The starting design is a nanobody (VHH) modelled against the toxin RelE from Bacillota. Its CDR3 runs alongside the target's N-terminal strand, while CDR1 and CDR2 rest on a neighbouring helix.

Target sequence: MKVSRKFIHGELFEKQWKELGLTDENLRELQSILLENPKIGPVMQGTGRLRKVRYSYGNRGKSHCARVCYVDFEIKGTIFLIMVFAKNEMENLSKTEKNNIKLLIEKLEKIYVRKDV

Starting design: QVQLVESGGGLVQPGGSLRLSCVASGFSLSSSSVNYMGWFRQAPGKEREGLSLIWSGGGGRTSYSDSVKGRFTISRDNAKNTVYLQMNSLKPEDTAVYYCVASFGYGGEVYSYWGQGTQVTVSS

Structure prediction before any mutation:
Amino acid sequence: MKVSRKFIHGELFEKQWKELGLTDENLRELQSILLENPKIGPVMQGTGRLRKVRYSYGNRGKSHCARVCYVDFEIKGTIFLIMVFAKNEMENLSKTEKNNIKLLIEKLEKIYVRKDV
Amino acid sequence: QVQLVESGGGLVQPGGSLRLSCVASGFSLSSSSVNYMGWFRQAPGKEREGLSLIWSGGGGRTSYSDSVKGRFTISRDNAKNTVYLQMNSLKPEDTAVYYCVASFGYGGEVYSYWGQGTQVTVSS
Repeated sequence: MKVSRKFIHGELFEKQWKELGLTDENLRELQSILLENPKIGPVMQGTGRLRKVRYSYGNRGKSHCARVCYVDFEIKGTIFLIMVFAKNEMENLSKTEKNNIKLLIEKLEKIYVRKDV
Repeated sequence: QVQLVESGGGLVQPGGSLRLSCVASGFSLSSSSVNYMGWFRQAPGKEREGLSLIWSGGGGRTSYSDSVKGRFTISRDNAKNTVYLQMNSLKPEDTAVYYCVASFGYGGEVYSYWGQGTQVTVSS
């Protein structure tokens, strides 16, 4: 039996991932975690479908934690990686930011869920 | 053809032990294309639960779910292309079908292959 997900990396996610100094090996680990349990992160209130998961990593003898925000479009087998924050950064989104994310997710759903039959 | 074949399941009394084996074919466990090998289980009417992974990177780092940590041990034998799950101190709630899993890819598409599973029943 084969299980798969396509991953689409948002521009903000890629920027934040690089700023945190996270590597391709870290990305491989994150994607594997999400493949096996796409619903591991609870849905963030006020965003519609945005999920937040904690990703722990330690590459230089120190333990670090990032908070990864993503959306799973299960019917299309696709996960969008939206944002990532360090543990000590402000992780709370304003009401305006949450609404903007909700609108973004609705737009992505129209494009990716409805585009192919 | 990637194939994973589990064996070693069966009926065991509470407090007993079993060792599951997973023989891989169509790829090498030591290949850099493999992200991890691991074990999952599913009891009737419950969601699939991840138990233990052994990663190809980081010198073969292992991880365990809280439900089995301290009781189960994952290991591998690259020469036999085989991954093992040593299960000790078994409980009735460990009754499930146990699946071997191998994960591949990164970046754009990530995928995993699953074996057919082996039944473990813990009962008096």

Residues are numbered sequentially along each chain, not by an antibody scheme. Binder G108, V110, S112 and W114 form backbone hydrogen bonds with target F7, R5, V3 and M1, respectively. Binder N35, Y36, W55 and R61 meet the helix at target R28, E29, S32 and E36.

All structures, and all effects on binding described here, are computational estimates rather than measurements. Each candidate adds substitutions to the template, the best binder so far, and is compared with it.

## Candidate 1

Y106F and V110E alter a tyrosine lying against target D24 and R28 and a valine nestled among target F7, Q31 and L35. Predicted affinity is much lower, and no reliable pose emerges. Burying a charge beside nonpolar residues is a likely cost, although the lost tyrosine hydroxyl may also matter.

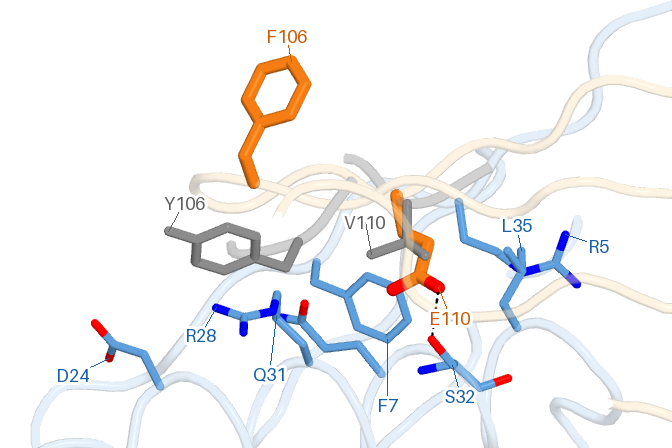
V110E and Y106F near target F7, D24, R28 and L35, with old side chains gray, new ones orange and target residues blue. Here and below, any dashes link polar atoms that lie close in one sampled model; the description keeps to bonds found in a majority of the models.

## Candidate 2

S32D changes a serine that grazes target R28, and V110L enlarges the valine facing target F7, Q31 and L35. The candidate is predicted to bind more weakly. Leucine keeps the backbone bond but no longer reaches L35, and binder G107 loses a hydrogen bond to target H9, suggesting that the extra bulk shifts the loop.

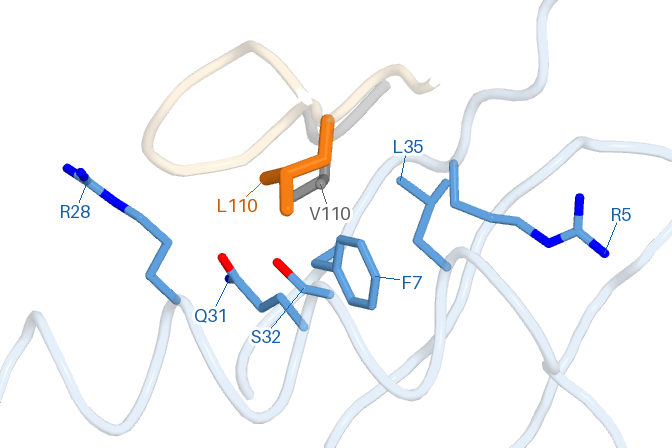
V110L beside target F7, Q31 and L35.

## Candidate 3

G105S, G108N and V110A replace a glycine brushing target R28, another paired with target F7, and the valine against target F7, Q31 and L35. Predicted affinity decreases. Strand pairing survives, but binder A110 packs only against F7, and binder Y36, W55 and Y106 lose helix contacts. A looser hold on the helix may be responsible, though no single substitution can be blamed.

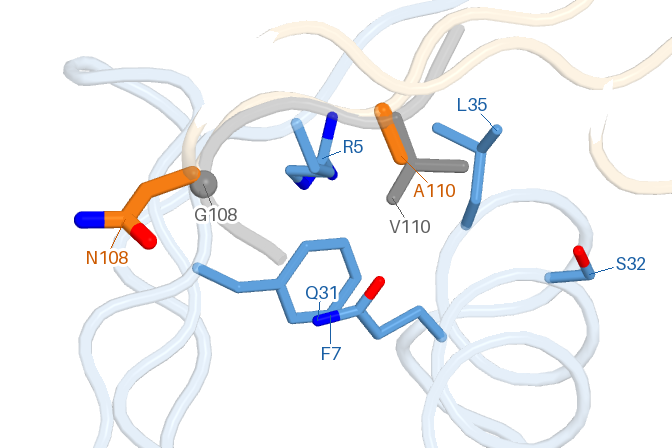
V110A and G108N with target R5, F7, Q31 and L35.

## Candidate 4

This candidate combines S28T, N35V and G105S. Binder S28 has no stable contact, N35 hydrogen-bonds to target R28 and S32, and G105 skims target R28. It is predicted to bind more tightly and becomes the template, carrying all three forward.

Binder V35 packs against target R28 and E29, and S105 against R28. Binder W114 gains a hydrogen bond to target E36 as binder Y36 loses its own. Packing along the carbon stems of the charged helix residues may outweigh the lost polar contacts, but the contributions cannot be separated.

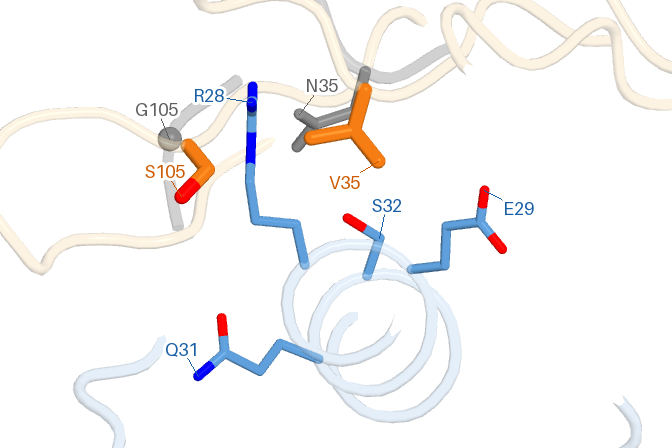
N35V and G105S with target R28, E29, Q31 and S32.

## Candidate 5

G57Y, S105K and S112W enlarge three small residues, which respectively graze target E25 and E29, lean on target R28 and hydrogen-bond to target E36. Predicted affinity decreases sharply, and the pose is uncertain. Tryptophan may crowd the paired strands, while lysine could repel R28.

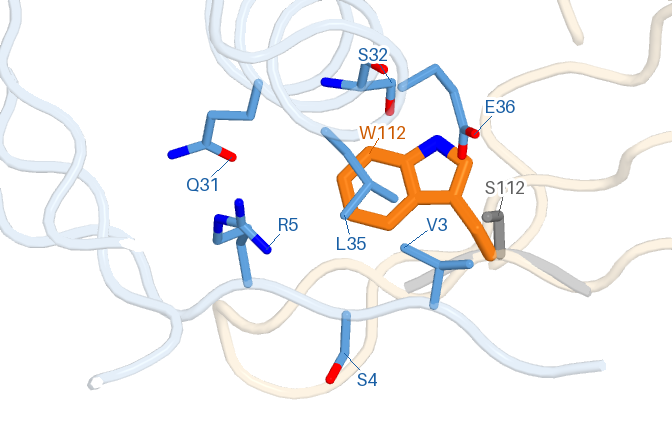
S112W, laid onto the template's pose, near target V3, L35 and E36.

## Candidate 6

S32R and S33F replace serines with little or no target contact, while V110I extends the valine at target F7, Q31 and L35. The candidate is predicted to bind worse. Isoleucine retains those partners and adds target S32, and neither new CDR1 residue makes a lasting contact. The contacts do not explain the decrease.

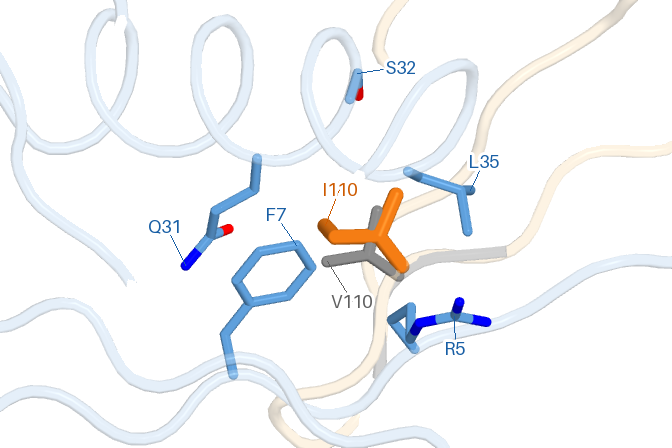
V110I among target F7, Q31, S32 and L35.

## Candidate 7

Y111R, S112G and Y113F alter two tyrosines lying against target K2, the first also against target S4, and the serine bonded to target E36. Predicted affinity is far lower. Binder R111 brings a like charge close to K2, and G112 loses the E36 bond, whereas F113 keeps its packing. Repulsion and a more flexible strand are plausible causes.

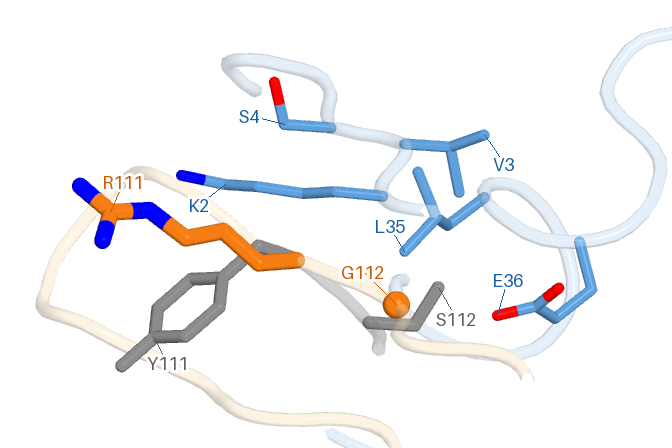
S112G and Y111R with target K2, V3, S4 and E36.

## Candidate 8

S33I changes a serine without a steady partner, and Y36L replaces the ring resting on target S32. This pair is predicted to bind much more weakly, with no dependable pose. Leucine may cover the helix less well than a flat ring, though S33I could contribute.

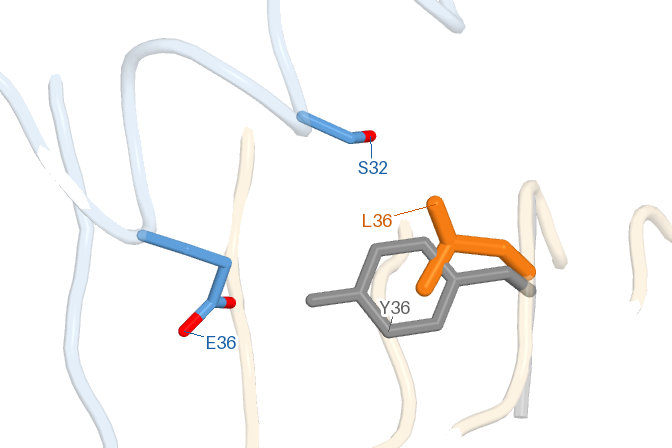
Y36L near target S32 and E36.

## Candidate 9

W55Y alters the tryptophan spanning target E29 and I33, and E109Y the glutamate against target S4. A large decrease in predicted affinity follows. The complex cannot be placed reliably, so reduced helix coverage and loss of an acid near the basic strand remain tentative explanations.

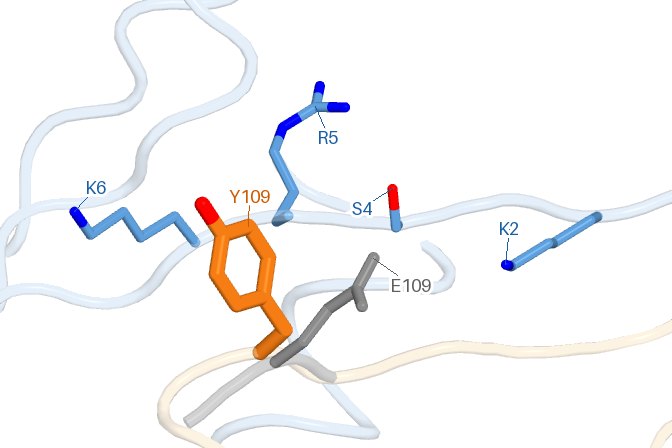
E109Y alongside target K2, S4, R5 and K6.

## Candidate 10

S33G removes a side chain with no steady contact, and E109R reverses the charge beside target S4. Predicted affinity is lower. The arginine hydrogen-bonds to S4 and lies against target R5 and K6, but binder W114 loses its hold on target E36. That loss, or the clustering of positive charges, may offset the new contacts.

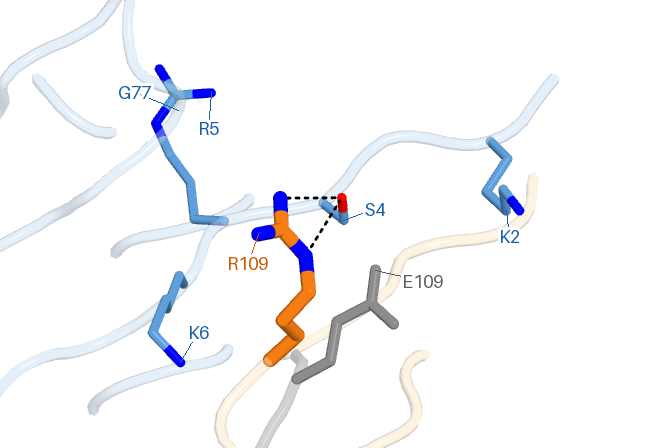
E109R with target S4, R5 and K6.

## Candidate 11

W55N, S112R and Y113E replace the binder's partners for target E29 and I33, for E36, and for K2, respectively. The candidate is predicted to bind far worse and has no well-defined pose. Asparagine offers much less surface than tryptophan, and arginine may not fit the serine's space.

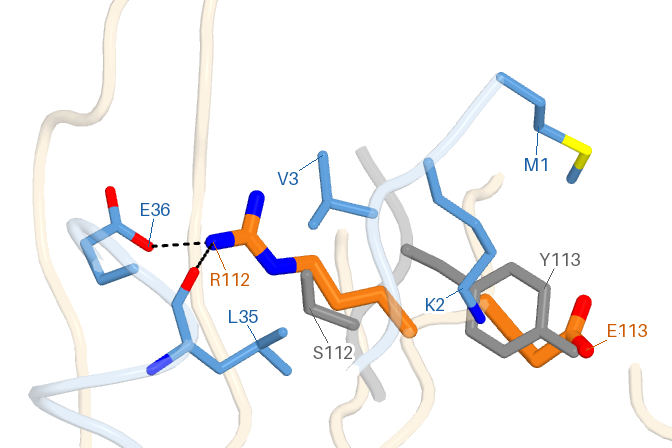
S112R and Y113E near target K2, V3 and E36.

## Candidate 12

Y36R, W55K and Y111D put charges in place of rings that touch, in turn, target S32, E29 and I33, and K2 and S4. Predicted affinity decreases greatly. All three form salt bridges: binder R36 with target E29 and E36, K55 with target E29, and D111 with target K2. However, binder R61 loses its bridge to E29, and S112 its bond to E36. The new ion pairs probably fail to repay the cost of shedding water and losing aromatic packing.

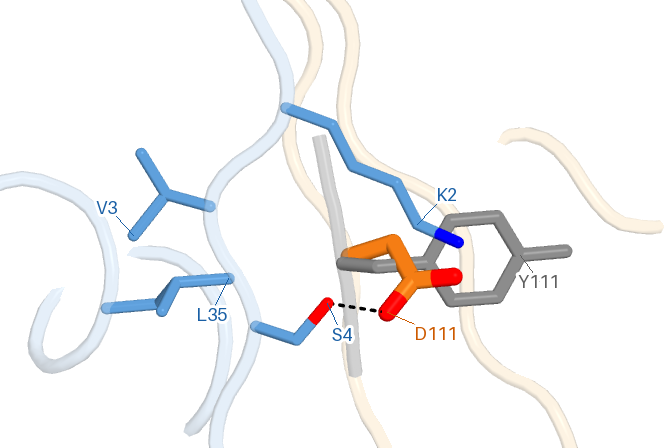
Y111D beside target K2 and S4.

## Candidate 13

V110L, S112F and Y113A change the valine against target F7, Q31 and L35, the serine bonded to target E36, and the tyrosine on target K2. Much weaker binding is predicted, without a trustworthy pose. Two enlarged side chains on the same face of the strand may obstruct backbone pairing.

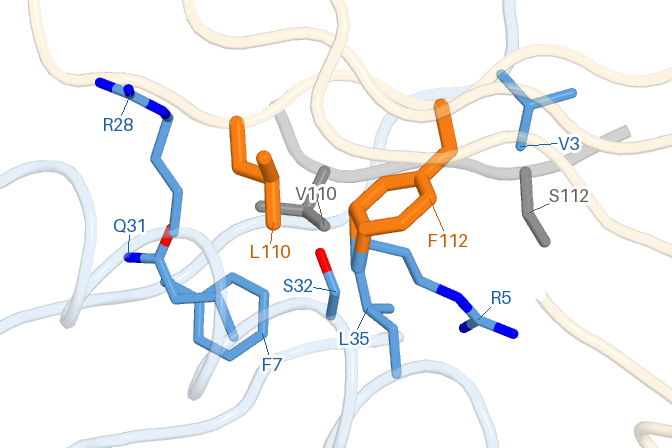
V110L and S112F with target V3, R5, F7 and L35.

## Candidate 14

W55M removes the ring over target E29 and I33, and Y111I the ring over target K2 and S4. Predicted affinity is much lower, and the binding geometry is unresolved. Hydrophobicity alone may be a poor substitute for broad aromatic surfaces.

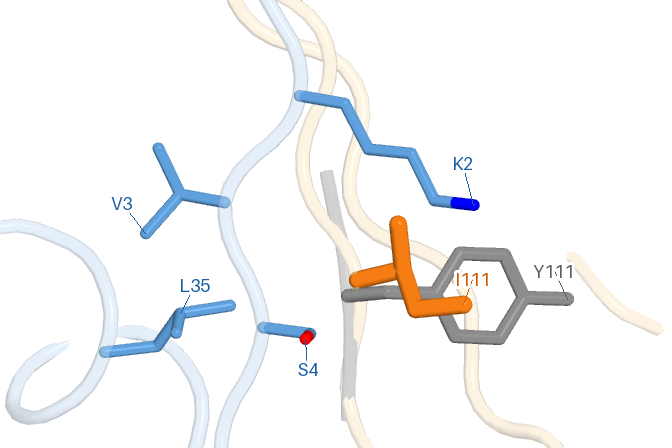
Y111I near target K2 and S4.

## Candidate 15

S33A, S112V and Y113R affect a serine with no regular partner, the serine bonded to target E36, and the tyrosine against target K2. The candidate is predicted to bind much worse. No pose is reliable, but valine cannot supply the hydroxyl bond, and arginine may repel K2.

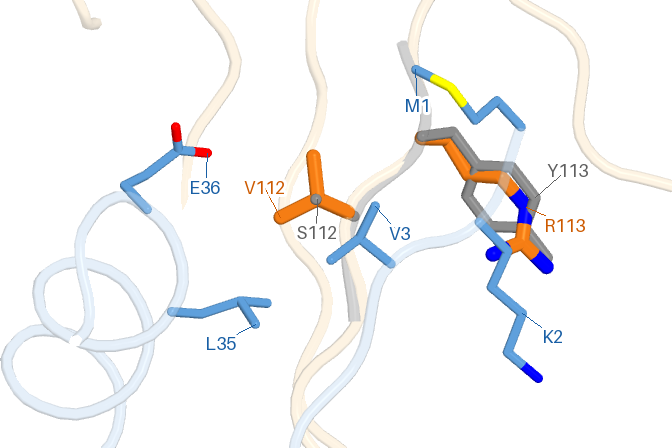
S112V and Y113R with target K2, V3 and E36.

## Candidate 16

Y36L, G58L and Y113F replace residues that respectively rest on target S32, graze target E25 and lie against target K2. Predicted affinity decreases steeply, leaving the pose uncertain. Y36L is shared with candidate 8, which suggests that the ring matters, although neither candidate isolates it.

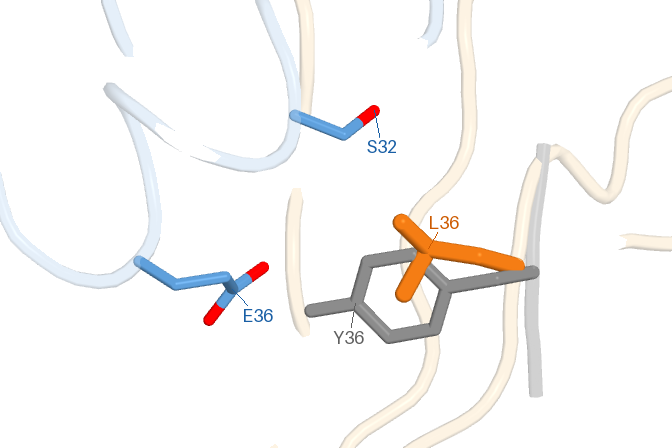
Y36L with target S32 and E36.

## Candidate 17

S33D adds an acid at a position without stable contacts, and V110A trims the valine facing target F7, Q31 and L35. The candidate is predicted to bind much more tightly, and both substitutions are kept.

Binder A110 retains all three partners and its backbone bond to target R5, while binder S105 gains a hydrogen bond to Q31. Alanine may let the loop settle closer, but it packed less fully in candidate 3, so any benefit appears to depend on the surrounding residues. Binder D33 makes no steady contact and could act through loop shape or long-range electrostatics. Neither substitution can be credited alone.

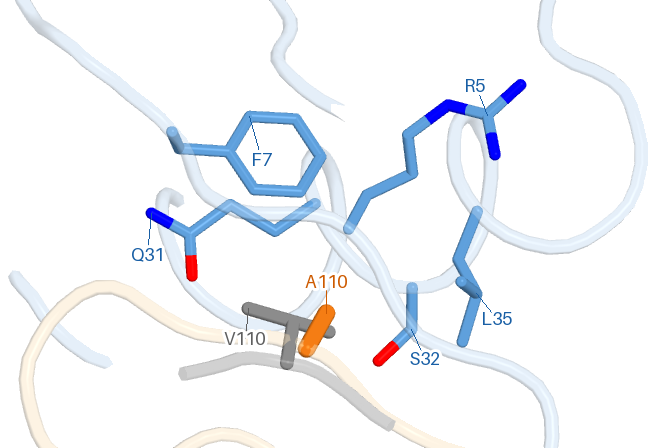
V110A with target R5, F7, Q31 and L35.

## The final design and the target's preferences

Candidate 17 is the best design overall. It carries S28T, S33D, N35V, G105S and V110A, and its predicted affinity is far higher than the starting design's, with a confidently modelled interface.

Final design: QVQLVESGGGLVQPGGSLRLSCVASGFTLSSSDVVYMGWFRQAPGKEREGLSLIWSGGGGRTSYSDSVKGRFTISRDNAKNTVYLQMNSLKPEDTAVYYCVASFSYGGEAYSYWGQGTQVTVSS

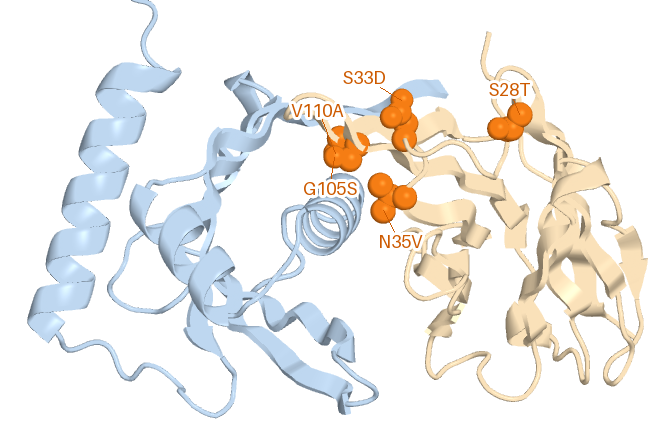
The final complex, with the target pale blue, the binder pale orange and side chains that differ from the start as orange spheres.

The predictions favor a CDR3 that pairs with the target's N-terminal strand through the backbones of binder positions 108, 110, 112 and 114. Position 110 suits a small nonpolar residue, alanine or valine, against target F7 and L35. Position 112 suits serine, which joins binder W114 and R48 in bonding to target E36. Tyrosines at 111 and 113 cover target K2, and binder E109 lies against target S4.

On the helix, the favored arrangement places compact binder V35 and S105 against target R28, aromatic Y36 and W55 over target S32, E29 and I33, and binder R61 in a salt bridge with E29. Although the evidence comes from combined substitutions, the predictions argue against bulk or charge at binder 110 and 112, positive residues beside the target's basic strand, and trading interface rings for aliphatic or charged side chains, even when new salt bridges result.